# Designing a minibinder for 5-formyltetrahydrofolate cyclo-ligase

Target, 5-formyltetrahydrofolate cyclo-ligase: MKKELRLQTLAKLDQMSAEEFKRSTALLHERLFQLPAWKQANTVALTMSRGKEVPTMPLIEKAWREGKTVCVPTCFPETKEMTFYEYTPETKMISRYFGLLEPDPLMSAAASKESIDLIIVPGVCFDRQGYRIGYGGGYYDRYLADYHGDTLALCLTVQQTEHIPAETHDIPVSIMVSEKGTIFPK

Starting binder: GLAEEWRRRLQEKFGGIEDPEILESFFKDLDAFLKRIKGMGPEEQEKAFEEFMDEQEDIAIYLDFLSKN

Computed backbone of the complex, before any changes:
């Protein structure tokens, strides 16, 4: 079930033209920037996007212009844990895990979970209840288990599905932004 | 032993990956996995390994997608 949903969604993303993708993702960014969850956040956590993921560099640049602190994650496979570190233009980035550019934990300031006001949560596909299928490892579900701030997904319409089978420890996002508007799952 | 068999199966499935950092990441995940399951019984370990390999396949599928897009 989840593997099929992942493959179907990736096929739909692959079929989007570069022009359509650019227009649709720019709309998601504009909607995000108008949300109170974004405007009121002093510290925002997000990933460094790759390929045909919704681009996150425009979010980082916007956050910096607004005086917000930006954090990006480093993964620790030994414990299957993830920690967010402050990301600035001076941050030393290294490739440690599946080609991800991550802050060097030895040279970067860790952000406490309590200090992060908004997390932009990555995923391959999402349902209207805010559940997601990621790309494996379960790092976000483990991190979010005791996180109490806002969680938000930027999801293209092609990344939405009717139902994702939720497991016991899956944590849904509280806000979903799409081309068609914003959803606040229950 | 069992760890050697599982390492061989991972090599068979993912050993064709050309990027050495990505390939190394799959083996790092296996090493971490092996440490996490040491306290499990044999049947639990086998089930956990099949789930682990399915998860690694999902990662590989997504990485392949990103490399083409």
């Amino acid at each position: 079930m989840k593997k099929e949903l992942r493959l179907q969604t990736l096929a739909k993303l692959d079929q989007m033209s570069a022009e359509e993708f650019k227009r649709s993702t720019a709309l998601l960014h504009e909607r995000l920037f108008q949300l109170p969850a974004w405007k009121q956040a002093n510290t925002v956590a997000l990933t460094m996007s790759r390929g045909k993921e919704v681009p996150t560099m425009p979010l980082i640049e916007k956050a910096w212009r607004e005086g917000k602190t930006v954090c990006v994650p480093t993964c620790f496979p030994e414990t299957k844990e993830m920690t967010f570190y402050e990301y600035t233009p001076e941050t030393k980035m290294i490739s440690r895990y599946f080609g991800l550019l991550e802050p060097d934990p030895l040279m970067s300031a860790a952000a406490s979970k309590e200090s992060i006001d908004l997390i932009i949560v990555p995923g391959v596909c999402f349902d209207r209840q805010g559940y997601r299928i990621g790309y494996g490892g379960g790092y976000y579900d483990r991190y979010l288990a005791d996180y109490h701030g806002d969680t938000l997904a930027l999801c293209l319409t092609v990344q939405q599905t009717e139902h994702i089978p939720a497991e016991t420890h899956d944590i849904p996002v509280s806000i979903m932004v799409s081309e068609k508007g914003t959803i606040f799952p229950k | 032993g069992l760890a050697e068999e599982w390492r061989r199966r991972l090599q068979e499935k993912f050993g064709g990956i050309e990027d050495p950092e990505i390939l190394e990441s799959f083996f790092k995940d296996l090493d971490a996995f092996l440490k996490r399951i040491k306290g499990m019984g044999p049947e639990e370990q086998e089930k956990a390994f099949e789930e682990f390999m399915d998860e690694q396949e999902d990662i590989a599928i997504y990485l392949d997608f990103l490399s083409k897009n």

All structures and binding outcomes here come from computation, and none has been measured.

## Helices 2 and 3 against the target's loops

Problem: The starting binder is the template until a variant improves on it. What does K28→F/L66→N, in helices 2 and 3, do to it?

Solution: The variant is a poorer predicted binder. K28 only grazes target R96, whereas F28 lies against target P77, E78 and Y97. L66 rests on target R50 and E53, while N66 shifts to G51 and hydrogen-bonds to the K52 backbone. Binder D54 and D58 also lose their salt bridges to target K3, and F65 leaves target L13. These losses may outweigh the gains, but neither substitution can be singled out.

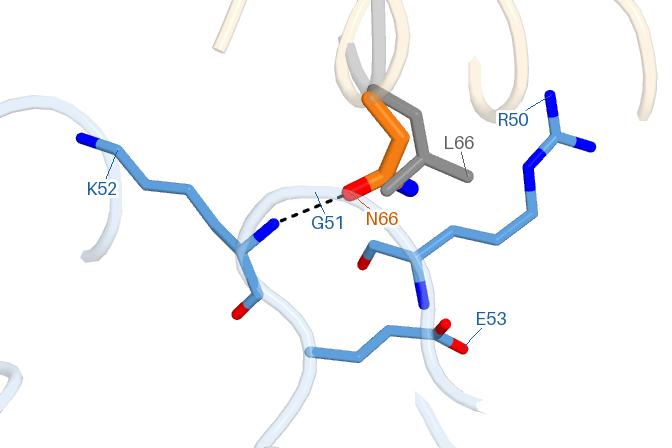
L66→N beside target R50, G51, K52 and E53, with the old side chain gray, the new one orange and target residues blue. The close-ups each come from a single predicted structure, whose polar contacts are dashed; the text follows the consensus of the predictions, so the two can differ.

Problem: How does S25→I in helix 2 fare?

Solution: Predicted affinity is lower. Both residues touch target Y97 and F98, but isoleucine has no hydroxyl, and serine's hydrogen bond to the F98 backbone disappears. Binder D29 also loses touch with F98. New contacts from binder K35 and R36 around target E78 apparently do not compensate.

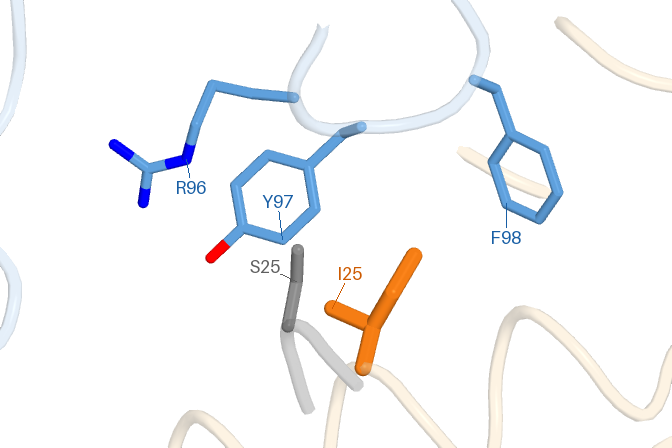
S25→I with target R96, Y97 and F98.

Problem: What follows from Y62→L in helix 3?

Solution: Predicted affinity is about the same. Tyrosine contacts target L10, E53, V124 and Y135 and hydrogen-bonds to E53, while leucine keeps only Y135. The contacts do not explain why so much can go at so little cost, though a sizeable nonpolar group beside Y135 may suffice.

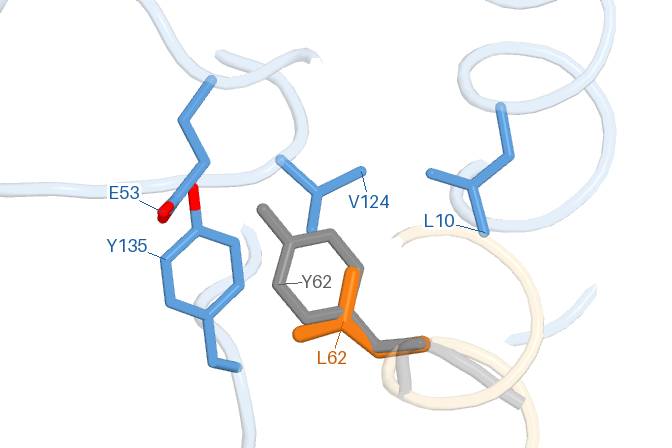
Y62→L among target L10, E53, V124 and Y135.

Problem: What is the effect of I59→A in helix 3?

Solution: The substitution is computed to be unfavorable. Isoleucine leans on target F98, and alanine no longer reaches it, although its backbone forms a hydrogen bond with that of target Y135. Contacts between binder D29 and F98, and between binder F65 and target K52, also vanish. The exposed ring of F98 probably benefits from nonpolar cover.

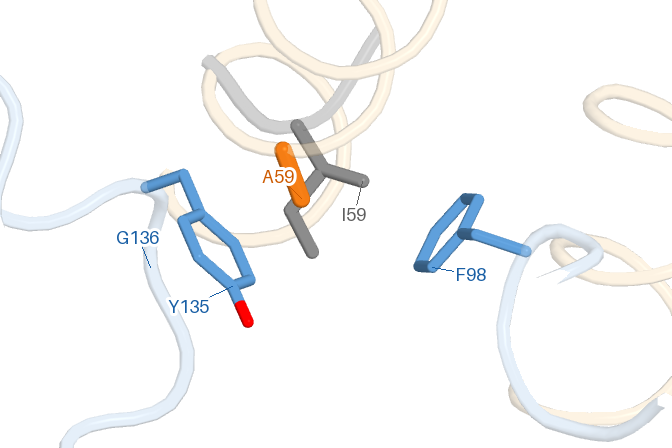
I59→A near target F98, Y135 and G136.

Problem: How does I22→P/D29→K, both in helix 2, compare with the template?

Solution: It is a far poorer predicted binder, and its placement is too uncertain to assign contacts. In the template, I22 and D29 both touch target F98, and D29 also contacts and hydrogen-bonds to Y97. Proline can disrupt a helix, and lysine reverses a charge beside these rings. Either could be responsible.

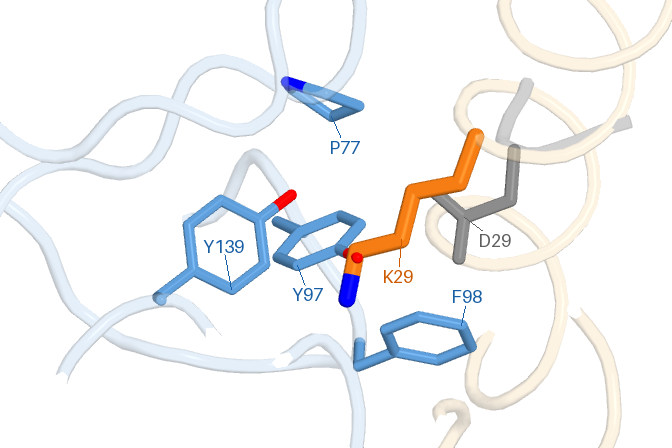
D29→K, overlaid on the template's pose, with target P77, Y97, F98 and Y139.

## Helix 3 near target E53 and K52

Problem: What happens with Q56→Y/Y62→T in helix 3?

Solution: Predicted affinity is much lower. Y56 settles against target F98, which glutamine hardly reaches, while T62 keeps only target Y135 among tyrosine's partners. Binder L63 and L66 gain contacts, but F26 leaves F98 and D29 leaves target Y97. Leucine at 62 sheds the same partners with little effect, so that loss alone is an unlikely explanation. Threonine's small, polar side chain or crowding by Y56 may matter.

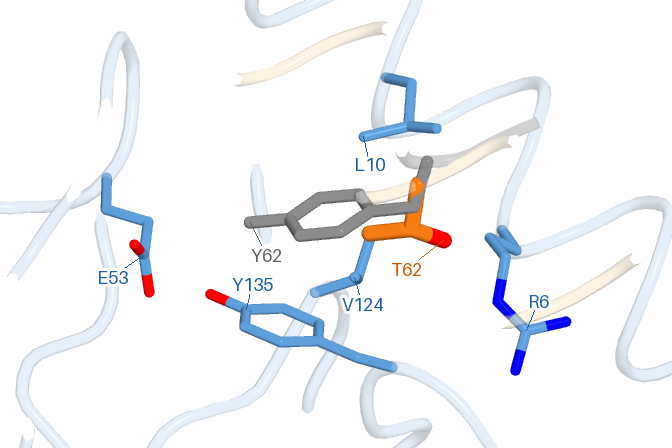
Y62→T with target R6, L10, E53, V124 and Y135.

Problem: And Y62→R on its own?

Solution: This variant is a poorer predicted binder. Arginine forms a salt bridge with target E53 and stays against Y135, but gives up L10 and V124. Despite new helix 2 contacts, binder D29 loses its hydrogen bond to target Y97, and D58 its salt bridge to target K3. Since leucine is tolerated, the likely difficulty is placing a charge in largely nonpolar surroundings.

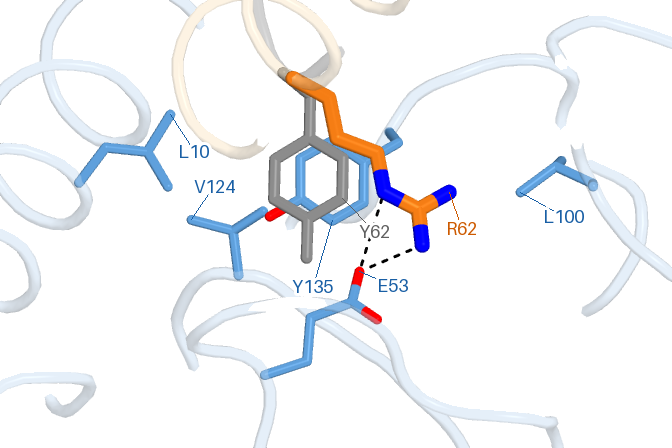
Y62→R with target L10, E53, L100, V124 and Y135.

Problem: What does L66→E do near the end of helix 3?

Solution: It is computed to be strongly unfavorable, and no reliable bound arrangement emerges. Leucine lies against target R50 and E53. A glutamate might in principle pair with R50, but it could also repel E53 and be costly to bury. Without a dependable structure, this remains conjecture.

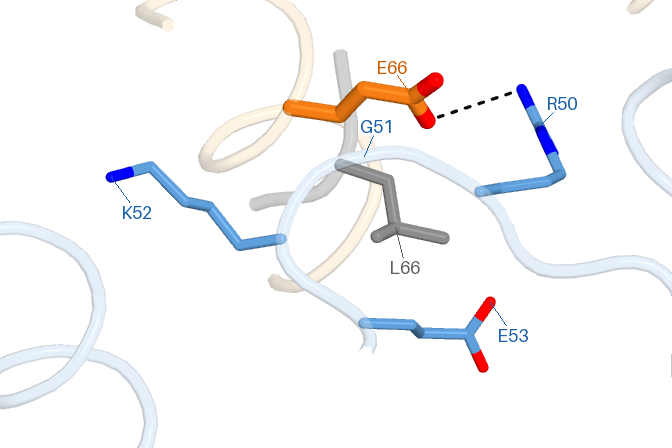
L66→E with target R50, G51, K52 and E53.

Problem: How does L66→I fare at the same position?

Solution: Predicted affinity is lower. Isoleucine keeps target R50 but loses E53, and binder D29 no longer lies against target Y97 and F98. Both side chains are nonpolar and equal in size, so a subtle change in fit may be involved.

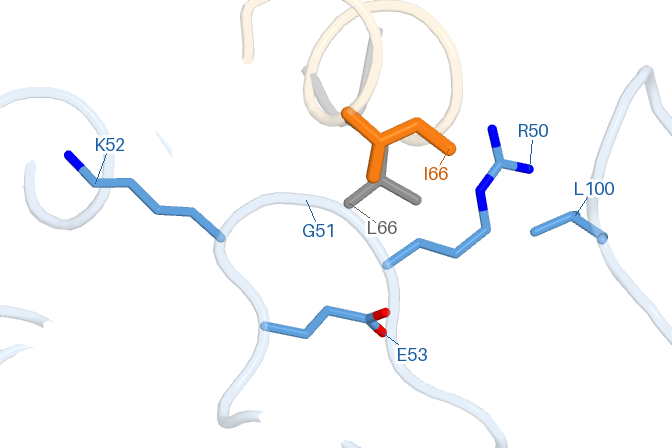
L66→I with target R50, G51, K52, E53 and L100.

Problem: What is the result of F65→M/N69→Q at the binder's C-terminal end?

Solution: The variant is a much poorer predicted binder, with no trustworthy placement. In the template, F65 spreads across target L10, L13, D14 and K52, while N69 hydrogen-bonds to D14 and touches K52. Flexible methionine may fit less well than a flat ring, and the longer glutamine may misplace its amide. Their effects cannot be separated.

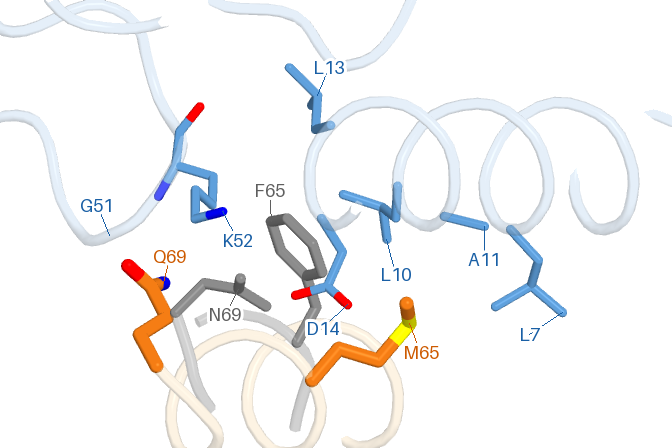
F65→M/N69→Q with target L7, L10, A11, L13, D14, G51 and K52.

## Helices 1 and 2

Problem: What does D29→M in helix 2 do?

Solution: Predicted affinity is higher, and this variant becomes the template. Methionine gives up aspartate's hydrogen bond to target Y97, but stays against Y97 and F98 and also reaches P77. Binder K28 now touches Y97 and hydrogen-bonds to the target R96 backbone, and binder R36 gains target E78. A pliable nonpolar chain probably suits this patch of rings better than a carboxylate, which is costly to strip of water.

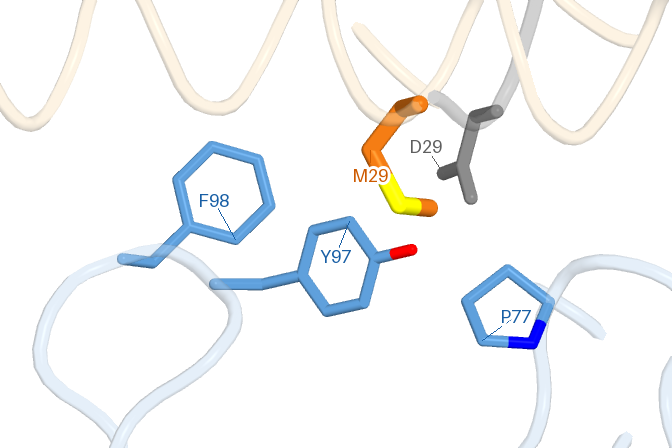
D29→M with target P77, Y97 and F98.

Problem: With M29 in place, what is the effect of E4→A in helix 1?

Solution: It is computed to be roughly neutral. Neither residue makes lasting contact with the target, which probably explains the indifference. The template keeps E4.

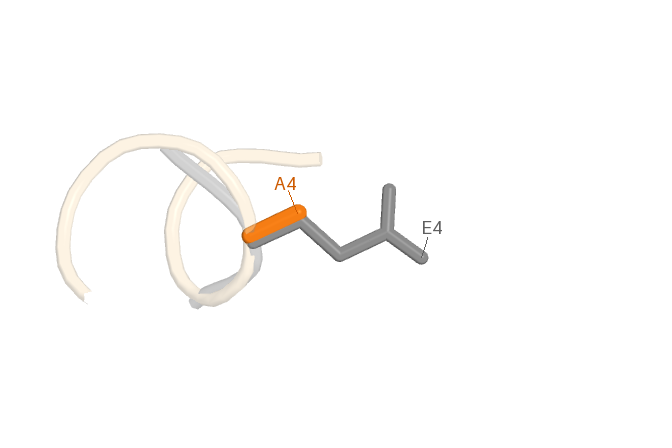
E4→A, with no target residue near enough to be drawn.

Problem: How does R36→Y in helix 2 compare?

Solution: Predicted affinity is essentially unchanged. Arginine hydrogen-bonds to the target P77 backbone and touches E78 and K80, placing its positive charge near that of K80. Tyrosine loses both the bond and the repulsion, and lies along target E78, T79 and K80. These effects may cancel, and R36 stays.

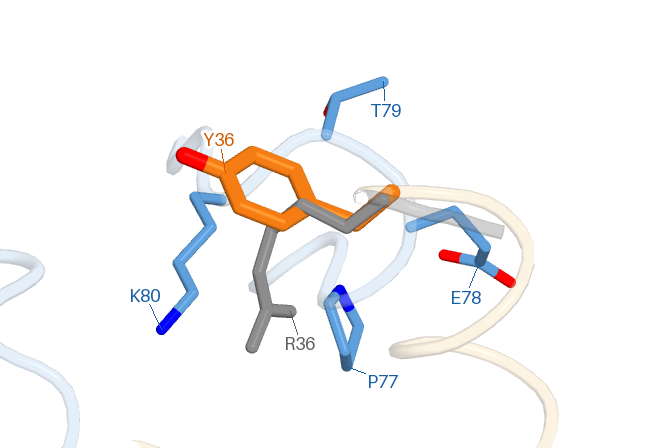
R36→Y with target P77, E78, T79 and K80.

## The surface around target F98 and R50

Problem: What follows from L63→F in helix 3?

Solution: The variant is a comparable predicted binder and is not carried forward. Leucine touches target F98, and phenylalanine adds R50 and L100. The site evidently has room for a ring, but extra contact alone seems to bring no benefit.

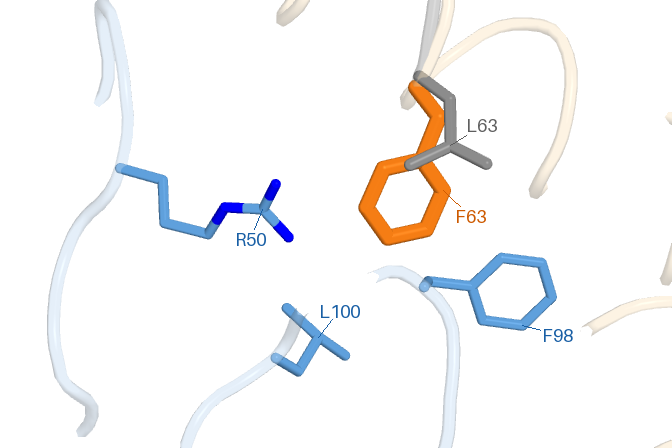
L63→F with target R50, F98 and L100.

Problem: What does E55→N/L66→V in helix 3 do?

Solution: Predicted affinity is about level, so the template stands. N55 loses glutamate's salt bridge to target K80 and merely brushes G137. V66 touches target R50, as leucine does in this template. Binder N69 gains target G51, while Y62 loses target L10. The salt bridge may be dispensable, though the substitutions could offset each other. The contacts leave unclear why valine is tolerated here when isoleucine is not in the earlier template.

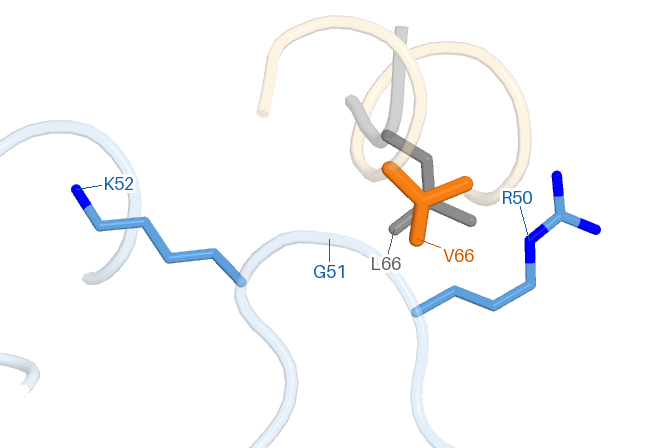
L66→V with target R50, G51 and K52.

Problem: How does L63→K/F65→L in helix 3 fare?

Solution: The pair is computed to be highly unfavorable. K63 keeps target F98 and hydrogen-bonds to its backbone, but brings a positive charge close to R50. L65 retains target L10 and loses L13, D14 and K52. Binder D54 also loses its salt bridge to target K3, and N69 leaves K52. Repulsion and the missing ring are both plausible causes.

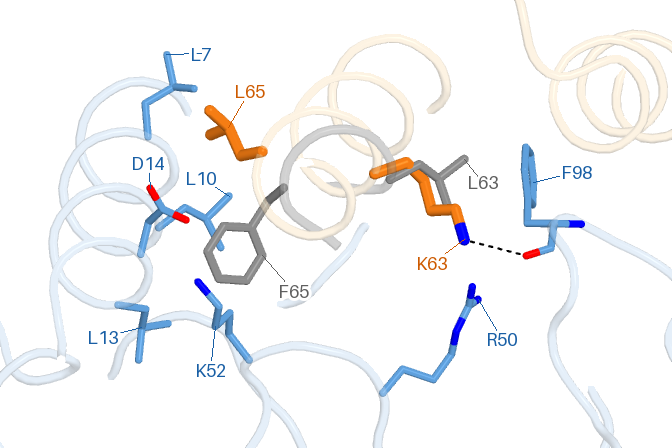
L63→K/F65→L with target L7, L10, L13, D14, R50, K52 and F98.

Problem: What happens with S25→T/A32→K in helix 2?

Solution: Predicted affinity is far lower. T25 still touches target Y97 and F98 but, like isoleucine, lacks serine's bond to the F98 backbone. K32 forms a salt bridge with target E78 and loses alanine's contact with P77. Binder E57 reaches target K3, but K28 lets go of target R96 and Y97, and Y62 of target L10. Branching at 25 may hinder a close fit, although lysine's bulk could equally contribute.

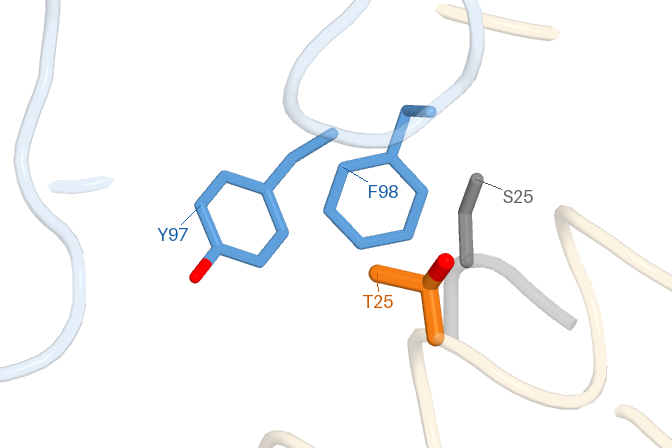
S25→T with target Y97 and F98.

Problem: What is the effect of E21→V/L63→E, in helices 2 and 3?

Solution: The variant is a better predicted binder and becomes the template. Position 21 stays peripheral, with glutamate skimming target S95 and G99, and valine F98 and G99. E63 keeps leucine's contact with F98 and adds a salt bridge to target R50. That pairing is a plausible source of the gain and fits the result with K63, but neither substitution is tested alone.

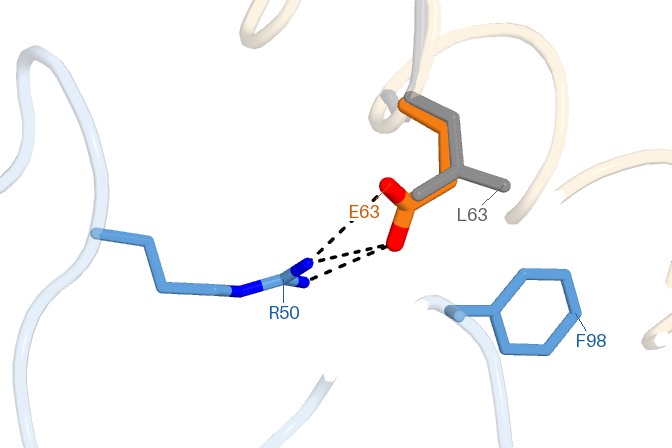
L63→E with target R50 and F98.

## What the target asks of a binder

The best design carries E21→V/D29→M/L63→E. It is a far better predicted binder than the starting design, and its interface is modelled with confidence.

Its sequence: GLAEEWRRRLQEKFGGIEDPVILESFFKMLDAFLKRIKGMGPEEQEKAFEEFMDEQEDIAIYEDFLSKN

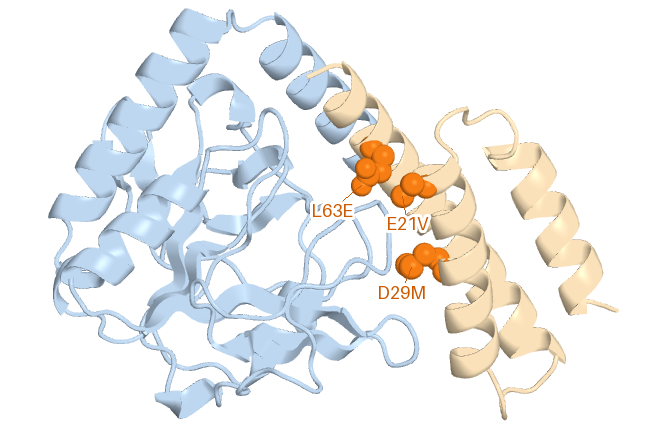
The final complex, with the target pale blue, the binder pale orange and side chains that differ from the start as orange spheres.

The predictions favor nonpolar cover for target Y97 and F98, supplied by binder I22, F26, M29 and I59. Among these, methionine in place of aspartate at 29 is a gain shown in isolation. Close by, they favor a small serine at 25 that can bond to the F98 backbone.

Along helix 3, they favor tyrosine or leucine at 62 against target Y135, and leucine, or possibly valine, at 66. Evidence from paired substitutions also supports an acidic residue at 63 facing target R50 and an aromatic ring at 65 over target L10 and L13. Binder D54, E57 and D58 pair with target K3, and D58 with R6 as well, though none is tested directly. Positions 4 and 36 tolerate the replacements tried.

The predictions argue against isoleucine at 25, alanine at 59, arginine at 62, and glutamate or isoleucine at 66. Less certainly, they disfavor proline at 22 and lysine at 29 or 63. A new salt bridge or a larger contact area does not by itself raise predicted affinity, and the side chain apparently has to suit its surroundings too.